The starting design was a nanobody set against a tetratricopeptide repeat-containing protein from Bacteroidota, with all three of its CDR loops touching the target.

Target sequence: MNHSEYIKSLENEQMPEGLSVYLQSLWLDKKGEWDRAHGLIDSLPGEDAARLHAYLHRKEGDLSNAGYWYSRVGTDRPDSSLDEEWDELLRYFLGKDGS

Starting nanobody: QVQLQESGGGLVQAGGSLRLSCAASGGIDSIIAMAWFRQAPGKAREFAAGIRAGSGRTDYEDSVKGRFTISRDNAKNTMYLQMNSLKPEDTAVYYCAAASAPYGRRGYEESYYAYWGKGTQVTVSS

The predicted pose of the binder on its target:
Amino acid sequence: MNHSEYIKSLENEQMPEGLSVYLQSLWLDKKGEWDRAHGLIDSLPGEDAARLHAYLHRKEGDLSNAGYWYSRVGTDRPDSSLDEEWDELLRYFLGKDGS
Amino acid sequence: QVQLQESGGGLVQAGGSLRLSCAASGGIDSIIAMAWFRQAPGKAREFAAGIRAGSGRTDYEDSVKGRFTISRDNAKNTMYLQMNSLKPEDTAVYYCAAASAPYGRRGYEESYYAYWGKGTQVTVSS
């Protein structure tokens, strides 16, 4: 699935099949399903789950918790807007498709 | 594996204009940001202008603000640099660069960009 197809899929009620758990989290978040988006990655280890933790907690306004997760990925809170960060994460995870 | 190819370089008189192009192919959906860097003779390669793939937000190095305009045509997967009011100090090899990892703090850092073109020479005569 490419970026355009993913964006178009947000017009549908049902999430596409075959998305990685990270792409599923971003999809649910954009649909307003924050708790489900967080739940998909909540117990996952690794830097990629930490990237989504950071973004999701920043979006909900828990900046202290978001800061913890940004530090886990070796960065500070980005200067991107929330919408910019979402799109950057989408492109990052689309690039990991097939890994 | 993003591949980048620059074109549009050449010789121009001071005060003139050039438009650089950078065509991107392979893995293009993973491109988060693109930028132009330049390397003048005997100097380090430095950021000139950048653009974010999603938002279209642009950033410019101070010495080019108001003279250079970066843009992107998503349908053609091509980034442009319109360079006006060129000065001899703008003489450099201009490189197209692309990033596919998040959290490039300012996008000015060379290490943020994983993919690079071979460069195109711009020479501004006085």

All structures and outcomes here came from a structure prediction model rather than from measurement, and real binding may differ. Residues are numbered sequentially along each chain, not by an antibody scheme.

The nanobody's CDR2 faced an acidic patch. Its Arg52 formed salt bridges with target Asp79, Glu84 and Glu88 and a hydrogen bond with Ser80. Its Arg57 also paired with Asp79 and Glu84, and its Ser55 hydrogen-bonded to Glu84. In CDR1, Asp29 rested against target Asn2 and His3, while Ile32 lay on a helix bearing Glu88, Arg91 and Tyr92. In CDR3, Pro102 sat against target Arg51 and Tyr92, and Tyr103 reached residues including Tyr70, Thr75 and Pro78. This design was the initial baseline, the best so far, on which new mutations were made and against which they were judged.

The first design changed binder Pro102 to Leu and Tyr108 to Phe, and the predicted effect was strongly negative. The model could no longer place the nanobody with confidence. Pro102 had touched target Arg51 and Tyr92, whereas Tyr108 had no steady contact. Leucine is bulkier than proline and frees the backbone, which may have unsettled CDR3, but the two mutations were not tested apart.

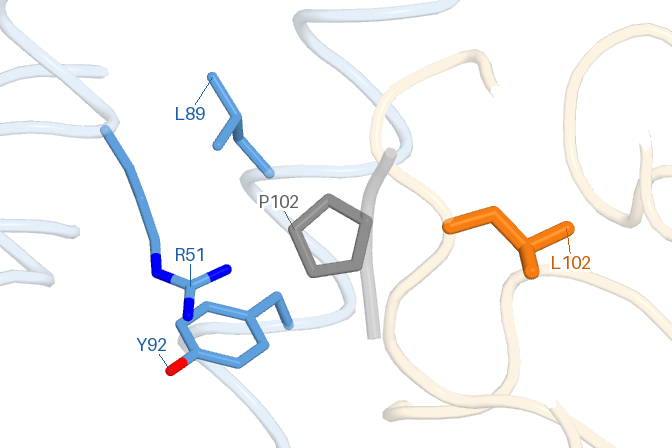
Binder Pro102 to Leu near target Arg51, Leu89 and Tyr92, with the old side chain gray, the new one orange and the target's residues blue. Throughout, dashed lines are the polar contacts of just the one model drawn; only those that persist from model to model count as bonds in the text.

Changing binder Pro102 to Tyr along with Arg105 to Lys was predicted to destabilize the complex severely. No reliable binding mode emerged. Tyrosine put a large ring where the compact proline had met the target, and lysine kept the charge of Arg105 but not the guanidinium group, at a position that had hydrogen-bonded to the backbone of target Arg77. Either change could have been responsible.

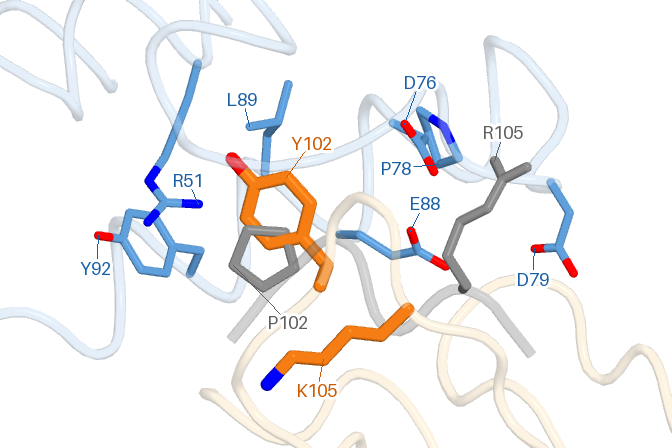
Binder Pro102 to Tyr and Arg105 to Lys, with target residues including Arg51, Asp79 and Tyr92.

With binder Arg57 changed to Lys, the modelled interaction got weaker. Arginine had bridged target Asp79 and Glu84, but lysine held only Glu84. Binder Arg52 also lost its salt bridge to Asp79, although Arg105 gained one. Positive charge alone was apparently not enough: the broad guanidinium group can span neighboring carboxylates more readily than a single amino group.

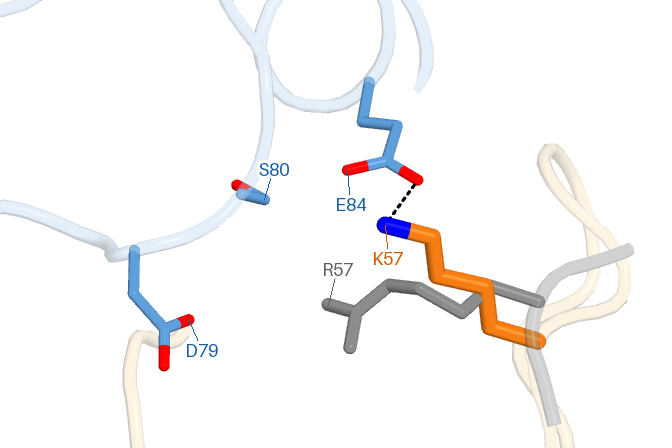
Binder Arg57 to Lys beside target Asp79, Ser80 and Glu84.

The next design combined binder Asp29 to Leu with Arg52 to Leu and was heavily disfavored by the calculation. Its position on the target became uncertain. Leucine could supply neither the side-chain hydrogen bond from Asp29 to the backbone of target His3 nor the salt bridges of Arg52. Removing a charge from the middle of the acidic patch seems the likelier cause, though the pairing leaves that unproven.

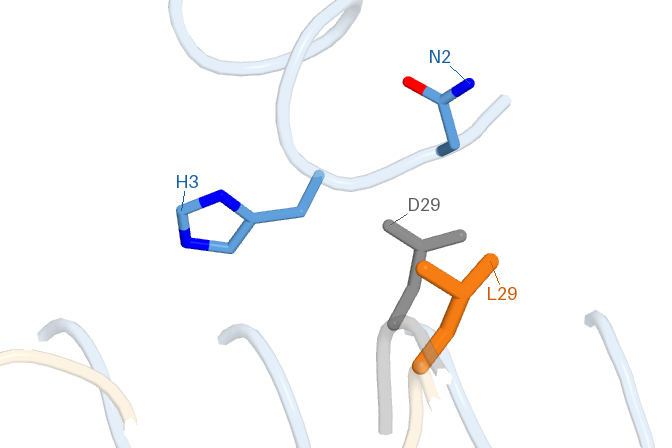
Binder Asp29 to Leu beside target Asn2 and His3.

Binder Ser55 to Arg, made together with Arg57 to Met, was predicted to be very harmful. The model found no dependable arrangement of the chains. Both original residues had engaged target Glu84, and Arg57 had also reached Asp79. Moving the positive charge two places along the loop did not preserve the interface, perhaps because these contacts depend on exact geometry.

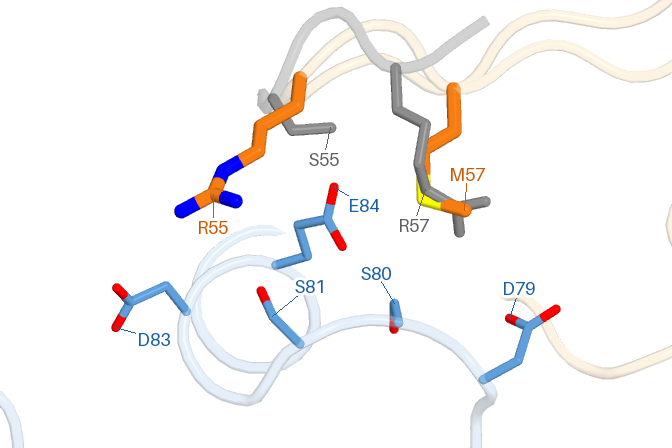
Binder Ser55 to Arg and Arg57 to Met near target Asp79, Ser80, Asp83 and Glu84.

For binder Arg57 to Asn alone, the predicted effect was negative. The short, neutral side chain only grazed target Glu84 and made no salt bridges. As with lysine at this position, binder Arg52 also let go of Asp79, suggesting that Arg57 helped to organize the surrounding charge network.

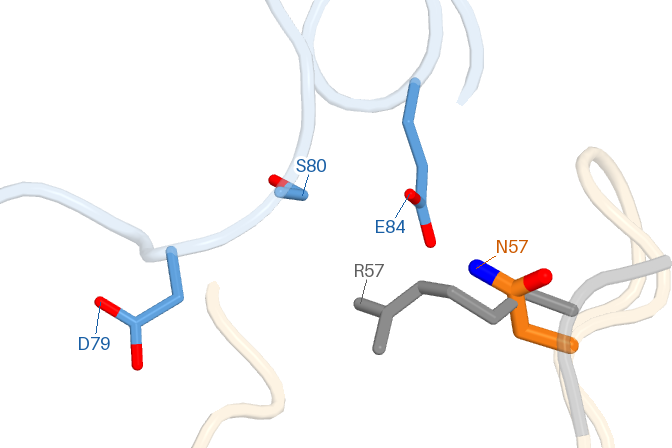
Binder Arg57 to Asn with target Asp79, Ser80 and Glu84.

Mutating binder Ser100 to Trp made the modelled interaction much weaker. Serine had only brushed target Tyr92, and with tryptophan the nanobody had no well-defined placement. A light contact need not mean spare room, and the large indole may have crowded the interface or distorted CDR3.

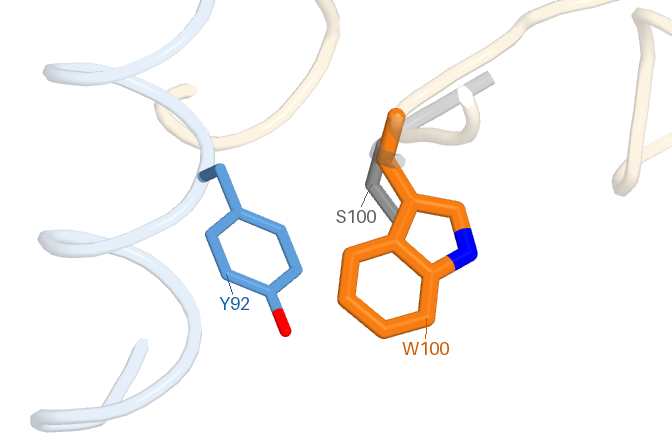
Binder Ser100 to Trp near target Tyr92.

The calculation strongly disfavored binder Ile32 to Tyr. Isoleucine had nestled against target Glu88, Arg91 and Tyr92, where the hydrocarbon parts of the side chains offer a nonpolar surface. The variant could not be docked with confidence, so the longer, rigid ring probably did not fit that space.

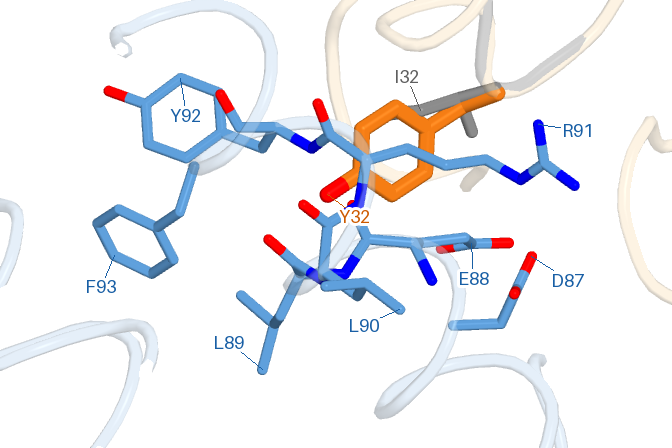
Binder Ile32 to Tyr, laid onto the earlier design's pose, with target residues including Glu88, Arg91 and Tyr92.

Together, binder Gly54 to Lys and Arg105 to Asn were predicted to destabilize the complex. Glycine had lightly touched target Asp87 and Arg91, while lysine lay against Glu84 and Asp87 without forming a salt bridge. Asn105 contacted Asp79 and hydrogen-bonded to its backbone, replacing the bond to Arg77. Elsewhere, binder Asp29 gained a backbone hydrogen bond to Arg91, but Ser55 lost its packing against Glu84 and Arg57 lost its salt bridge there. The new contacts seemingly did not repay that disruption.

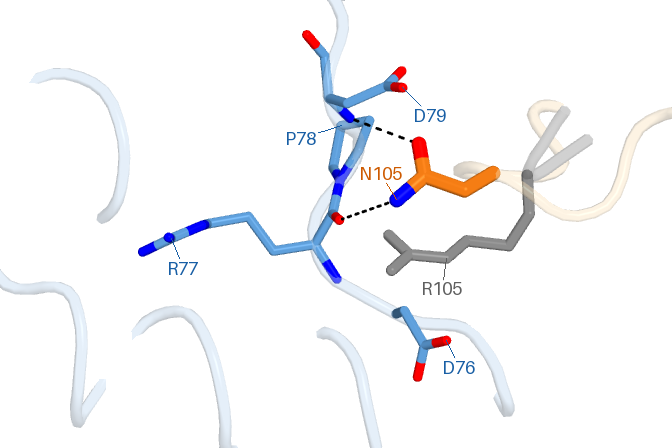
Binder Arg105 to Asn beside target Asp76, Arg77, Pro78 and Asp79.

Binder Gly54 to Ser with Gly104 to Ser was predicted to be helpful, and this design became the baseline. Ser54 settled against target Asp87 and hydrogen-bonded to it, a natural role for a small hydroxyl beside a carboxylate. Ser104 made faint contact with Thr75 and Asp76, where glycine had made no steady contact, while binder Tyr103 came away from Tyr70, Thr75 and Pro78. The new hydrogen bond is a plausible source of the gain, but neither serine was tested alone.

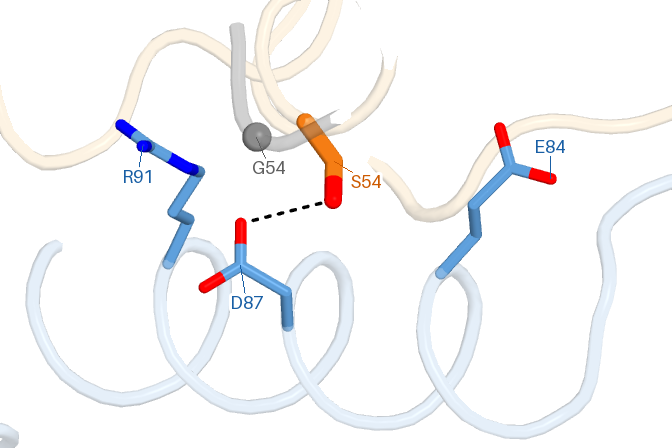
Binder Gly54 to Ser with target Glu84, Asp87 and Arg91.

When binder Ser54 was then changed to Arg, the predicted effect was sharply negative. The serine that had bonded to target Asp87 was gone, and the model no longer settled on a pose. Arginine might seem a good partner for aspartate, but it is long, and target Arg91 was nearby. Taken with the lysine design, this suggests that the position suits a small residue better than a long cation.

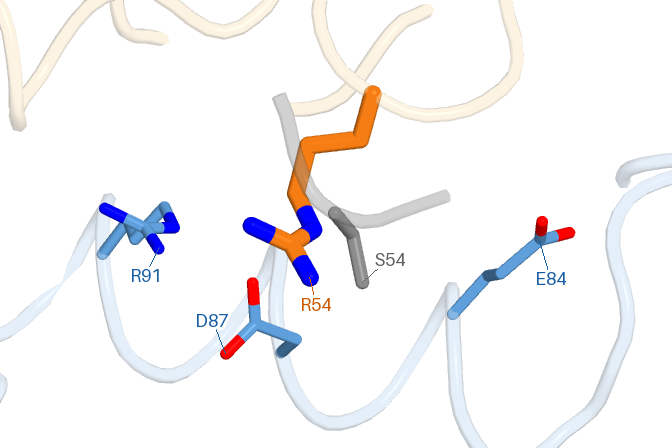
Binder Ser54 to Arg among target Glu84, Asp87 and Arg91.

A design carrying binder Arg52 to Pro and Pro102 to Ser gave a far weaker modelled interaction. Its pose was unreliable. One mutation removed the baseline's salt bridge from Arg52 to target Asp79, and the other removed the ring lying against Arg51 and Tyr92. Adding one proline and removing another could also have reshaped both loops.

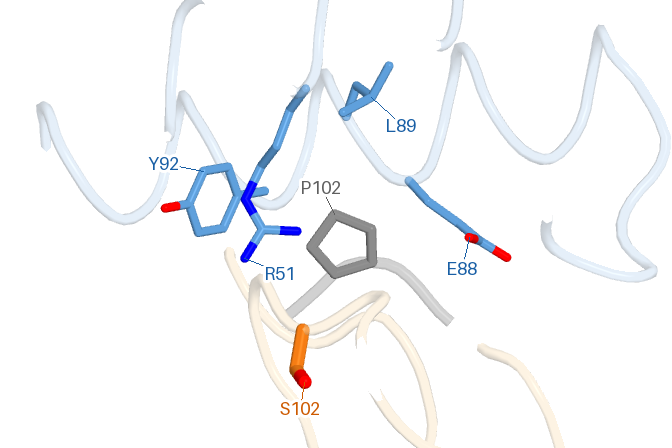
Binder Pro102 to Ser, laid onto the earlier design's pose, with target Arg51, Glu88, Leu89 and Tyr92.

Binder Ile31 to Tyr and Arg57 to Tyr, introduced together, were predicted to be very harmful. The model could not position this variant reliably. Ile31 had only skimmed target Arg91, while Arg57 had a salt bridge to Asp79 that tyrosine cannot make. The result agreed with the earlier replacements of Arg57, though the added bulk at position 31 may have contributed.

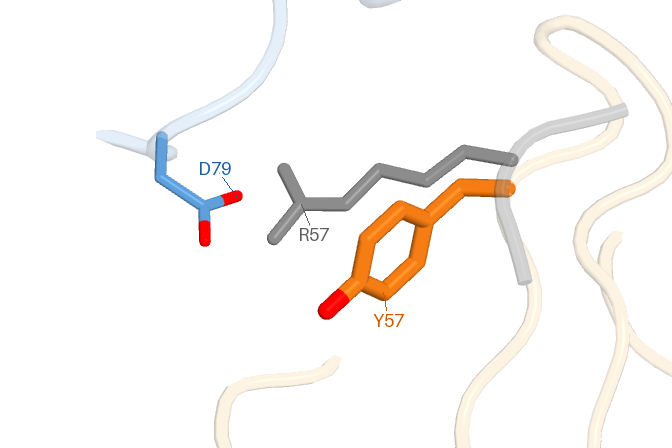
Binder Arg57 to Tyr beside target Asp79.

Changing binder Ser100 to Asn and Ala101 to Ile was predicted to stabilize the complex, and both mutations joined the baseline. Asn100 touched target Tyr92 as lightly as serine had. Ile101, however, rested firmly against Tyr92, which alanine had scarcely reached, and binder Arg105 gained a salt bridge to Asp76. A branched hydrocarbon suits an aromatic surface, so better packing may explain the gain, although the isoleucine was not tested separately.

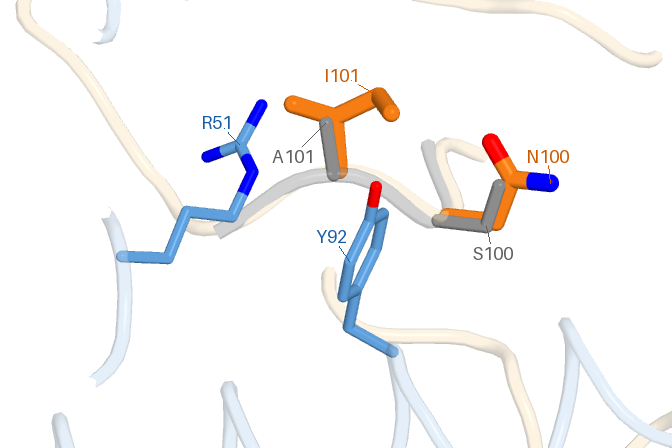
Binder Ser100 to Asn and Ala101 to Ile near target Arg51 and Tyr92.

Binder Ala53 to Val was favored by the calculation and was carried forward. Valine made less contact with target Arg91 than alanine had. Binder Asp29 gained a backbone hydrogen bond to Arg91, while Arg105 lost its salt bridge to Asp76. These contacts do not clearly explain the improvement.

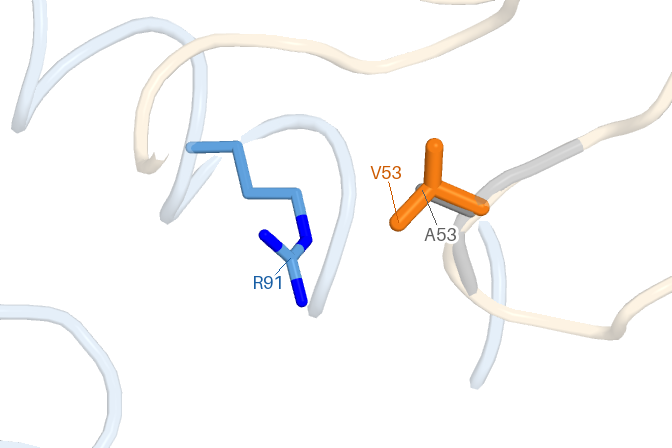
Binder Ala53 to Val beside target Arg91.

For binder Arg52 to Tyr combined with Arg105 to Leu, the predicted effect was strongly negative. No trustworthy pose remained. In this baseline Arg52 had paired with target Asp79 and Glu84 and hydrogen-bonded to Ser80, while Arg105 had only grazed Arg77 and Asp79. Losing Arg52 was therefore the more likely cause, though both mutations removed positive charge near an acidic surface.

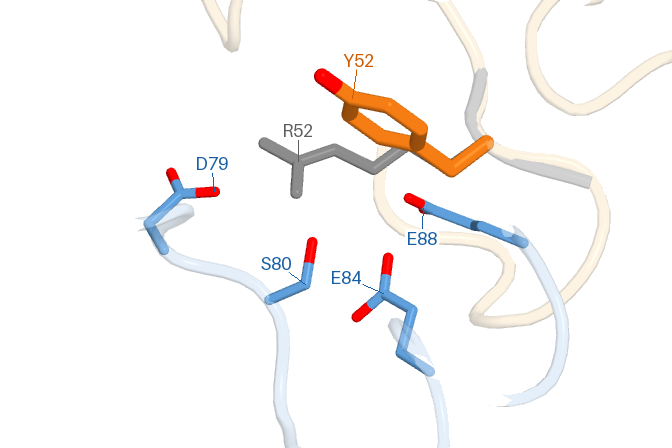
Binder Arg52 to Tyr, laid onto the earlier design's pose, with target Asp79, Ser80, Glu84 and Glu88.

The best design overall carried Ala53 to Val, Gly54 to Ser, Ser100 to Asn, Ala101 to Ile and Gly104 to Ser. Its modelled interaction was much stronger than that of the starting nanobody, and its interface was predicted with confidence.

Final nanobody: QVQLQESGGGLVQAGGSLRLSCAASGGIDSIIAMAWFRQAPGKAREFAAGIRVSSGRTDYEDSVKGRFTISRDNAKNTMYLQMNSLKPEDTAVYYCAAANIPYSRRGYEESYYAYWGKGTQVTVSS

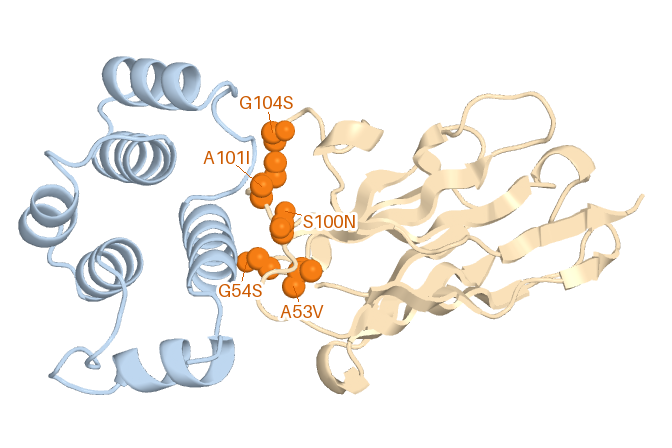
The whole final complex, with the target pale blue, the binder pale orange and the side chains that differ from the start shown as orange spheres.

Against this target, the predictions favor a binder that meets the acidic patch at Asp79 and Glu84 with arginines at positions 52 and 57. The evidence is most direct for Arg57, since Arg52 was only changed alongside other residues. Beside them, the favored design used small hydroxyl side chains, binder Ser54 and Ser55, to hydrogen-bond to target Asp87 and Glu84, with valine preferred to alanine at position 53. Around target Tyr92, the predictions favor compact nonpolar residues, namely binder Ile32, Ile101 and Pro102. Backbone hydrogen bonds from binder Asp29 to target Arg91 and from binder Tyr103 to target Glu88 completed the modelled interface.

The predictions disfavor large aromatics at binder positions 32 and 100, long cations at position 54, and replacing Arg57, even with lysine. Every design that replaced Arg52 or Pro102 also fared much worse in the calculation. The favored mutations were modest additions of size that left the central arginines and the proline in place.